Side-chain replacements in a minibinder against GldH

The target is the gliding motility lipoprotein GldH from Alistipes.

Target sequence: MLLFVLALASCRPASQIVMRDVPALTWDSPAGIAFDPADSLGTSDLHVVVRYNGSFREDTLTLRIATCSPDSLRCEETLLLRIPPARTAAPLRSEYRIPYRRRVRFGRSAGYRMTFTPTRPVRGIESVGLQIEKSR

Starting binder sequence: MVKKLSKEEFKEANKLAKKYGKKHGKDLVIIDGSRSEDGALFFVEDKKDGTIYLISEDELKESQ

Predicted starting complex, target first:
């Protein structure tokens, strides 16, 4: 009992990944996630996470990335993401984690959202999301 | 809709961040920001330690 409780506590939100599936044949609309910041006493490091397959034949993915506060305010930027070539060996899916922002202290403990919108229709992206990790 | 800030708006936002920072013992600079119909939201860096805050325009103005 006690060892399982300690293991569960160690899995608490020092790191979390929130993903949204997108239409892999053609992705052209906003993909949204919701997250609650894990540690109001410290800062978080954010990575954008992209999962993709061999149908993605480009070396870049340009996304509009918007952070939405619990008060429905938005801050949006456009980022060009350099994506490594997909692994072609079936059934493997490729994943890439791109540094986005470091040392972010969120002002609220819950109710944040982020949206990812490609600037053009794209094929071969299976999901997109955010890794939130406690800063050291 | 979300709009990028003009050069003039960005300059004014940095003036607000400077005043807000002085009141809170921080050396703040705006690194990104957007405006929607509900107001403006900024990513703001404290140059003393590199911490990045997500602060609304209304919050910055409370120290005026």
């Amino acid at each position: 009992m006690l060892l399982f409780v300690l293991a569960l506590a160690s899995c608490r939100p020092a790191s979390q990944i929130v993903m949204r599936d997108v239409p892999a044949l053609t992705w052209d609309s906003p993909a949204g996630i919701a997250f609650d910041p894990a540690d109001s006493l410290g800062t978080s490091d954010l990575h954008v996470v992209v999962r993709y397959n061999g149908s993605f034949r480009e070396d870049t993915l340009t996304l509009r990335i918007a952070t939405c506060s619990p008060d429905s305010l938005r801050c949006e930027e456009t980022l060009l993401l350099r994506i490594p070539p997909a692994r072609t060996a079936a059934p493997l899916r490729s994943e890439y984690r791109i540094p986005y922002r470091r040392r972010v202290r969120f002002g609220r403990s819950a109710g944040y959202r982020m949206t990812f919108t490609p600037t053009r229709p794209v094929r071969g992206i299976e999901s997109v999301g955010l890794q939130i990790e406690k800063s050291r | 809709m979300v709009k990028k800030l003009s050069k003039e708006e960005f300059k004014e936002a940095n003036k607000l961040a400077k005043k807000y920072g002085k009141k809170h013992g921080k050396d703040l600079v705006i690194i990104d920001g957007s405006r929607s119909e509900d107001g403006a939201l900024f990513f703001v860096e404290d140059k003393k330690d590199g911490t990045i805050y997500l602060i609304s325009e209304d919050e910055l103005k409370e120290s005026q």

All structures and binding outcomes described here are computed predictions rather than measurements.

Round 1. According to the model, S34F likely weakens binding greatly. Binder S34, in the first strand, lies against target C75 and hydrogen bonds to the backbone of E76. The variant cannot be placed reliably on the target. Phenylalanine has no hydroxyl to make that bond and is probably too large for a site so near the target backbone.

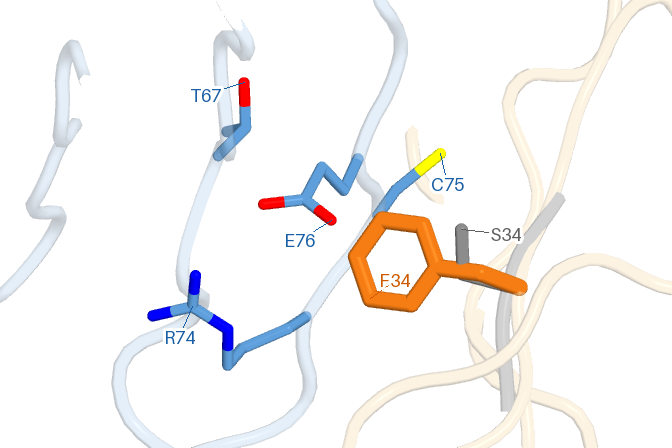
S34F overlaid on the parent's pose near target C75 and E76, with the old side chain gray, the new one orange and target residues blue. Dashes in these pictures mark polar contacts in a single prediction; the text follows the consensus of the predictions, so the two can differ.

Round 2. With I31E, A40L, F43V and I52T in place, the binder is predicted to fall far below the parent sequence. Its position becomes uncertain. In the parent, F43 in the second strand rests against target T67, C75 and R101, while I52 in the third contacts target V104. Shrinking one and making the other polar may remove useful nonpolar surface, although neither effect is isolated.

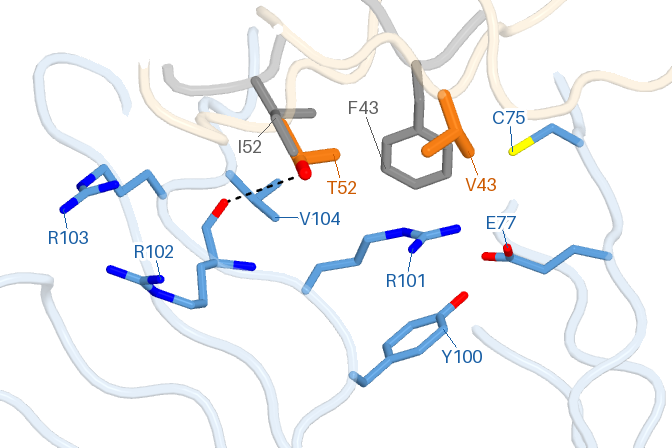
I52T and F43V near target C75, R101 and V104.

Round 3. The replacement D32Q brings a predicted gain in affinity. Binder D32, in the first strand, forms a salt bridge with target R101 but sits near the like charge of E77. Glutamine gives up the bridge, keeps contact with target C75 and settles against E77. Binder S34 also gains a hydrogen bond to the target R74 backbone. Relief of repulsion plausibly outweighs the lost bridge, and this variant becomes the parent sequence.

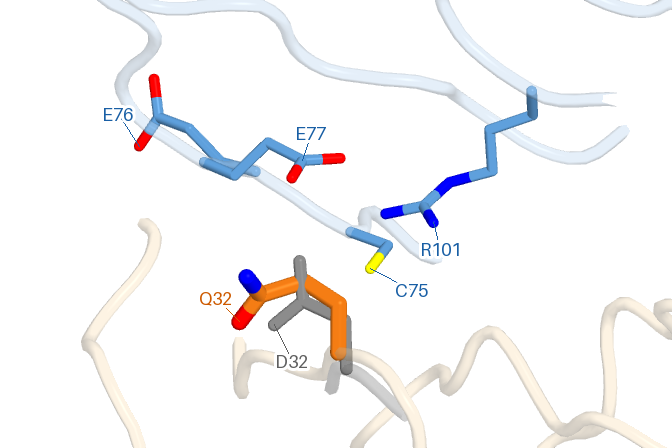
D32Q among target C75, E77 and R101.

Round 4. Here D38K keeps predicted binding about steady. The binder's loop aspartate only grazes target L73, whereas the longer lysine reaches target S72. Neither a charge reversal nor this added contact seems to matter much on its own, so the parent is retained.

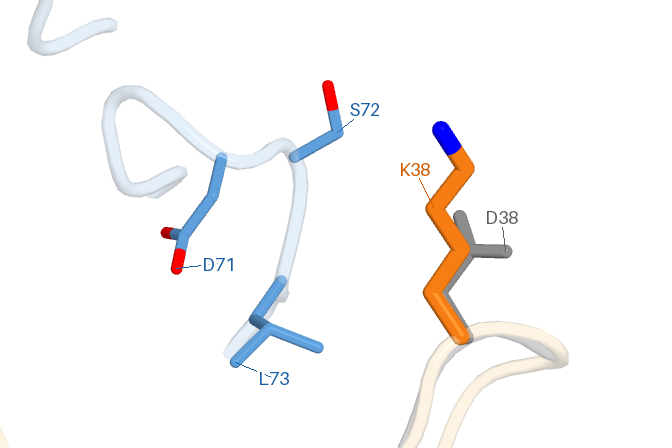
D38K beside target D71, S72 and L73.

Round 5. For Q32L, the affinity prediction shows no real departure from the parent sequence. Leucine contacts target C75, E77 and additionally E76, while binder S34 loses its bond to the target R74 backbone. That leucine serves as well as glutamine suggests that shedding the negative charge matters more than supplying an amide. Q32 stays.

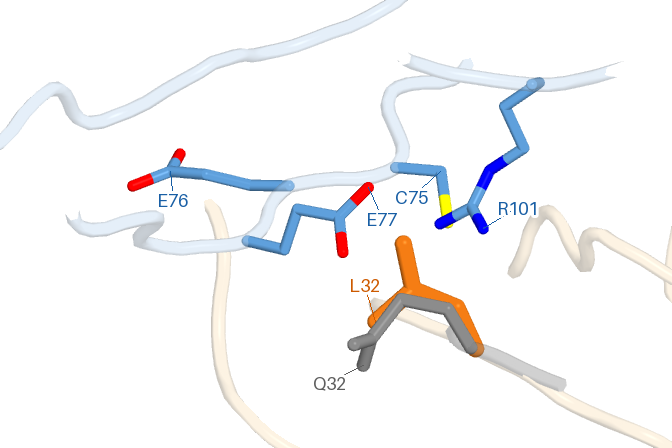
Q32L near target C75, E76 and E77.

Round 6. The model indicates that G39I, L41Y, F43L and S56T together likely diminish binding severely. No dependable complex emerges. Binder L41 normally lies across target L73, R74 and C75, and shares C75 with binder F43. Changing both may spoil the fit of this nonpolar patch, though added bulk at binder position 39 could also contribute.

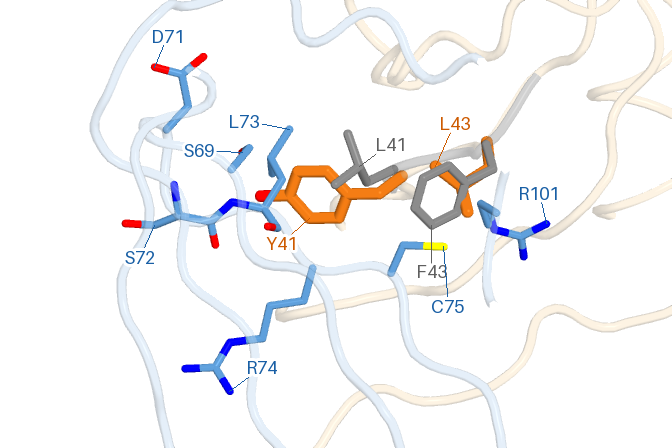
L41Y and F43L overlaid on the parent's pose near target L73, R74, C75 and R101.

Round 7. Carrying I31D, D38S, A40Y and I52D, the binder appears in prediction to match the parent sequence. Both new aspartates form salt bridges with target R101, although D31 also approaches the like-charged target E77. Binder D52 preserves the backbone hydrogen bonds to target R103 and R105 and the contact with V104, while S38 and Y40 remain marginal. Gains and losses may cancel, and the parent is kept.

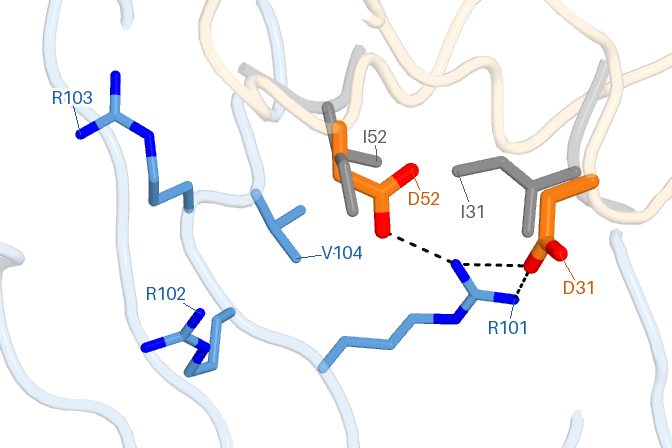
I52D and I31D near target R101, R103 and V104.

Round 8. The combination Q32V, L41Q, F43V and D49S gives a large predicted loss of affinity. The model finds no convincing placement for it. The binder's L41 becomes polar and its F43 smaller, which would plausibly leave the surface around target C75 poorly covered. The other replacements may share responsibility.

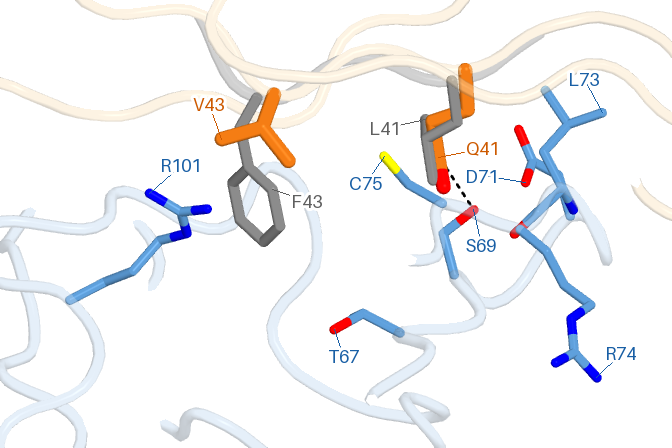
L41Q and F43V near target T67, L73, C75 and R101.

Round 9. Here V2Y, Q32W, D38Q and F43E sharply lower predicted binding. With the binding geometry unresolved, only the old contacts offer clues. Glutamate puts a charge where the binder's F43 ring meets target T67, C75 and R101, and bulky aromatics at binder positions 2 and 32 might crowd the target strand running from R74 to E77.

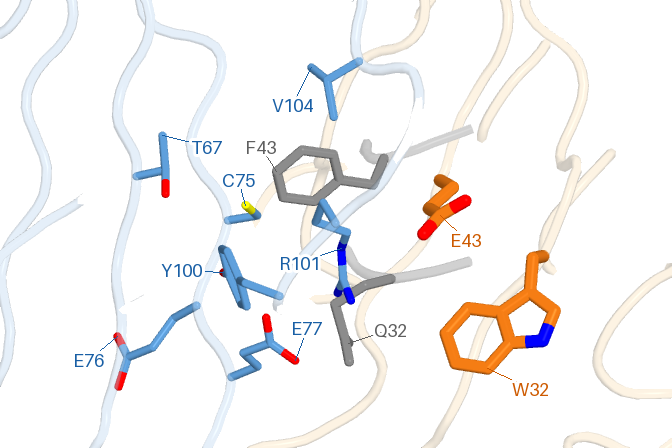
F43E and Q32W near target T67, C75, E77 and R101.

Round 10. For L41Q, F43I, I52S and Y53W, the computed affinity shows a steep decline from the parent sequence. Binder Q41 loses target C75, I43 loses target T67 and R101, and S52 loses target V104. Binder W53 still lies along target R105, as tyrosine does. The backbone bonds at binder position 52 survive, which suggests that strand pairing is insufficient without close side-chain packing.

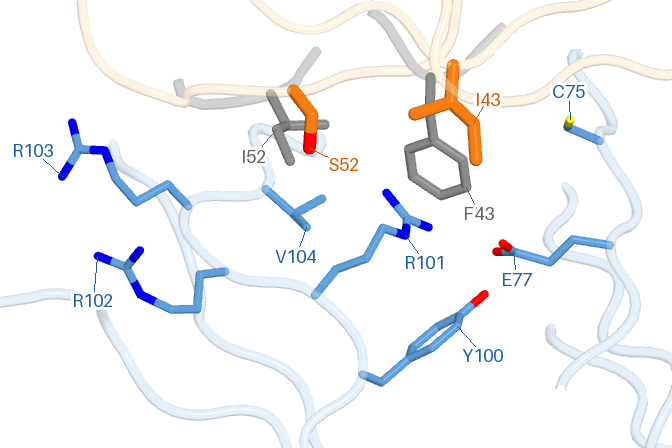
I52S and F43I near target C75, R101 and V104.

Round 11. By the model's account, I52F likely reduces binding. Phenylalanine keeps the backbone bonds to target R103 and R105, retains V104 and adds R101, but binder S34 loses its bond to the target R74 backbone. The ring may be large enough to shift the binder slightly, so extra contact need not mean a better fit.

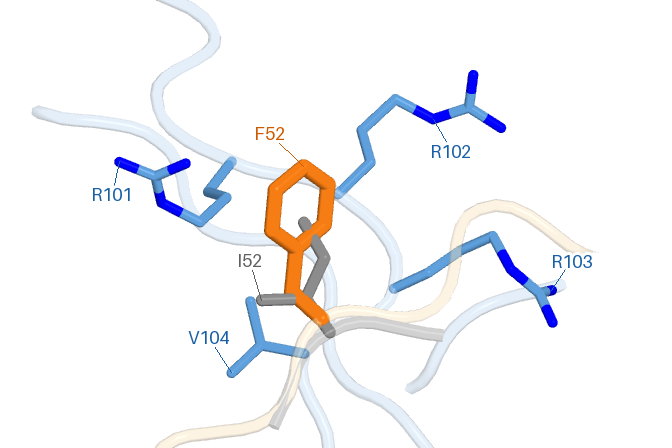
I52F beside target R101, R103 and V104.

Round 12. With V2T, V29K, S36N and D38K in place, the binder is predicted to outbind the parent sequence. Near the binder's N-terminus, T2 hydrogen bonds to target R74, which valine merely rests against. In the first strand, N36 reaches the target S72 backbone with a hydrogen bond that serine does not make. Binder K38 contacts target S72, and K29 makes no lasting contact. Since D38K alone is neutral in round 4, the new hydrogen bonds are plausible contributors, though neither is tested separately. This variant becomes the parent, with all four replacements carried forward.

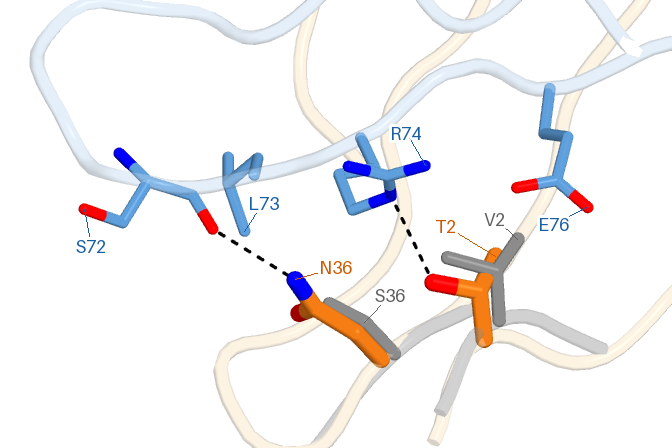
V2T and S36N near target S72, R74 and E76.

Round 13. The set K19I, F42Y, D46N and I52V leaves predicted affinity at parity. Binder positions 19, in the helix, and 46, in the second strand, stay clear of the target, and position 42 only brushes target C75. Valine reproduces the contacts of binder I52. With the interface essentially unaltered, the parent stands.

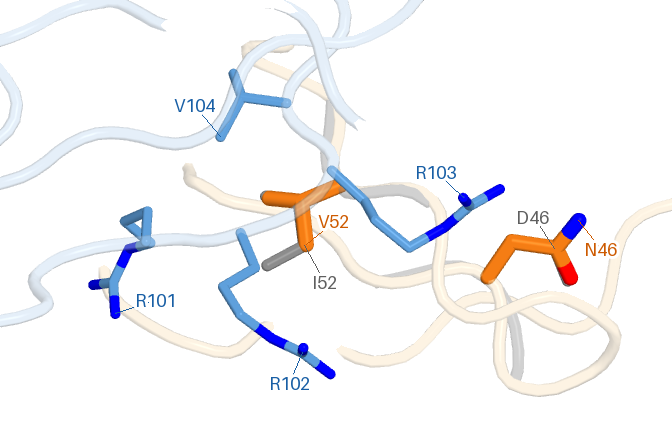
I52V and D46N, with target R101, R103 and V104.

Round 14. Here I52V alone holds modelled binding level. Valine keeps the backbone bonds to target R103 and R105 and the contact with V104. Both side chains are β-branched and suit a strand, and the extra carbon of isoleucine appears dispensable. The parent keeps I52.

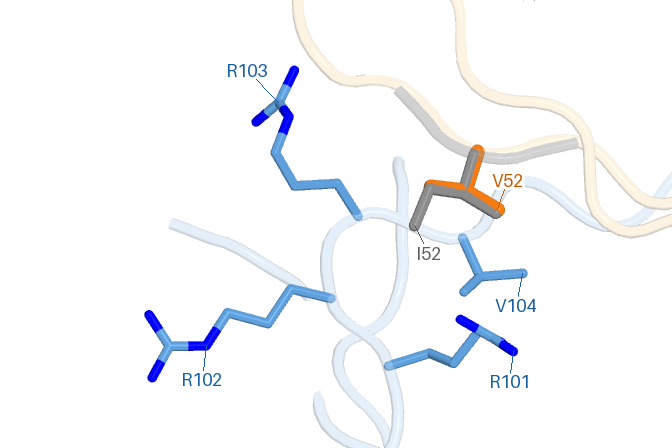
I52V beside target R103 and V104.

Round 15. For Q32D, L41E, T51Y and S56F, predicted affinity drops far below that of the parent sequence. The complex cannot be modelled with confidence. Q32D restores the charge near target E77, L41E puts another against target L73 and C75, and T51Y replaces the threonine that hydrogen bonds to target R103. Any of these could be costly, as could the bulk of binder F56.

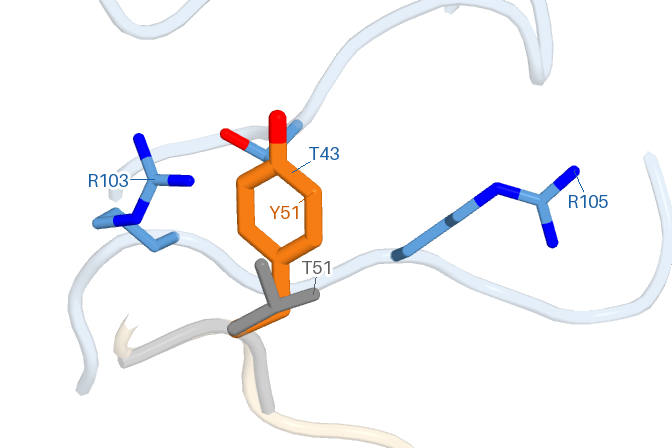
T51Y overlaid on the parent's pose near target T43, R103 and R105.

Round 16. The model suggests that Q32E, G33N, N36L and I52L likely weaken binding markedly. Binder E32 disengages from target C75 and E77, consistent with charge repulsion, and L36 forfeits the bond to the target S72 backbone. Binder T2 and S34 also lose their hydrogen bonds to target R74. Although L52 adds contact with target R101, much of the polar network along the first strand is gone.

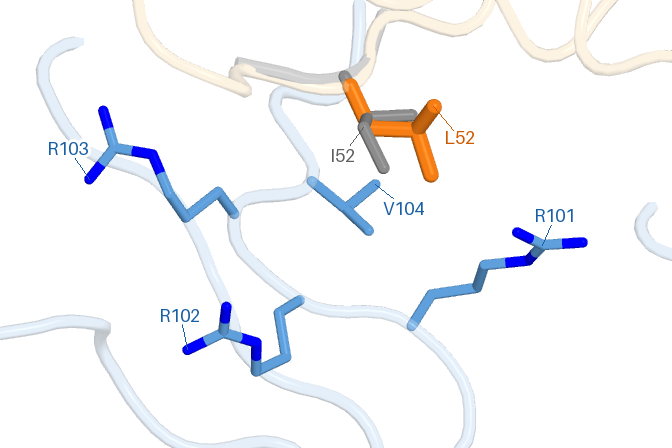
I52L near target R101, R103 and V104.

Round 17. With N36W, G39H, Y53E and L54V in place, the binder is expected to underperform the parent sequence by a wide margin. Binder E53 gains a salt bridge with target R105, and H39 meets target L73. However, W36 loses the bond to target S72, and the shorter V54 keeps target F106 but no longer reaches Y112. The new contacts apparently fail to compensate.

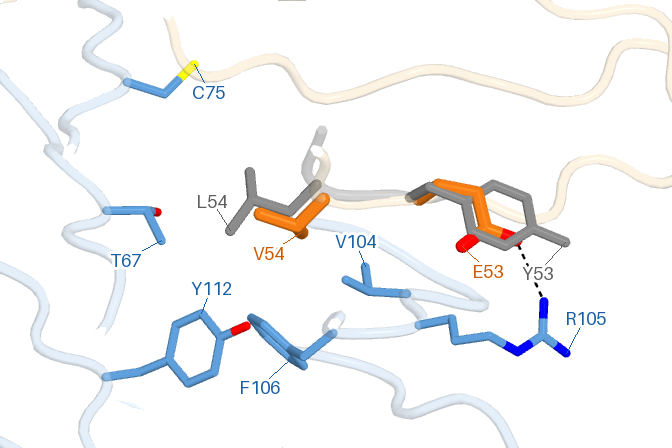
L54V and Y53E near target R105, F106 and Y112.

Round 18. The replacements Q32A, G33D, F42Y and I52L produce a large predicted loss of affinity. Alanine scarcely reaches target C75 and E77, and binder D33 places an acid near target E76. Binder S34 loses its bond to the target R74 backbone, while L52 extends toward target R101, as phenylalanine does in round 11. A poorer fit along the first strand is plausible, but no single cause is established.

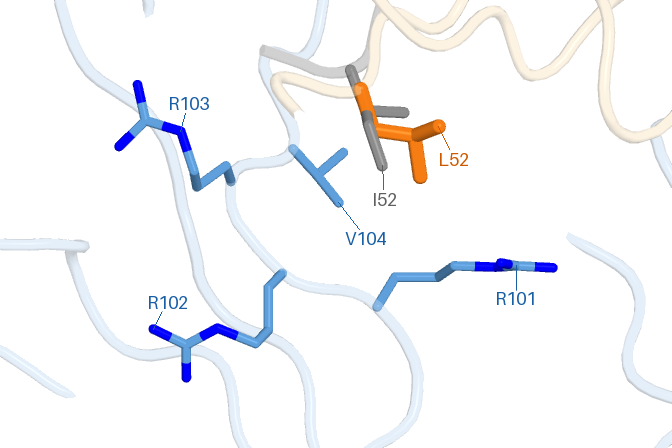
I52L with target R101, R103 and V104.

The best design overall comes from round 12 and carries V2T, V29K, D32Q, S36N and D38K. It is predicted to bind far better than the starting binder, with a confidently modelled interface.

Final binder sequence: MTKKLSKEEFKEANKLAKKYGKKHGKDLKIIQGSRNEKGALFFVEDKKDGTIYLISEDELKESQ

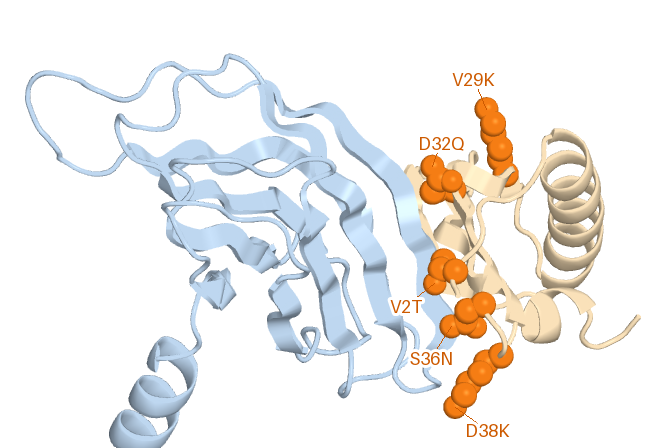
The final complex, with the target pale blue, the binder pale orange and side chains that differ from the start as orange spheres.

The predictions favor a nonpolar center formed by binder L41 and F43 over target L73, C75 and T67. Every variant altering either fares much worse, though always alongside other replacements. In the third strand, binder position 52 pairs with the backbone of target R103 and R105 and contacts V104. Isoleucine or valine suits it, aspartate is tolerated in one combination, and phenylalanine is disfavored. Around it, the best design keeps T51 bonded to target R103, Y53 along R105, and L54 reaching F106 and Y112.

Along the target strand from S72 to E77, the predictions favor modest hydrogen-bonding side chains on the binder: serine at 34 and, on less direct evidence, threonine at 2 and asparagine at 36. Binder position 32 does best with an uncharged residue of medium length, such as glutamine or leucine. The changes to avoid are an acid at 32, a large ring at 34 or 52, and trading established packing or hydrogen bonds for a new salt bridge.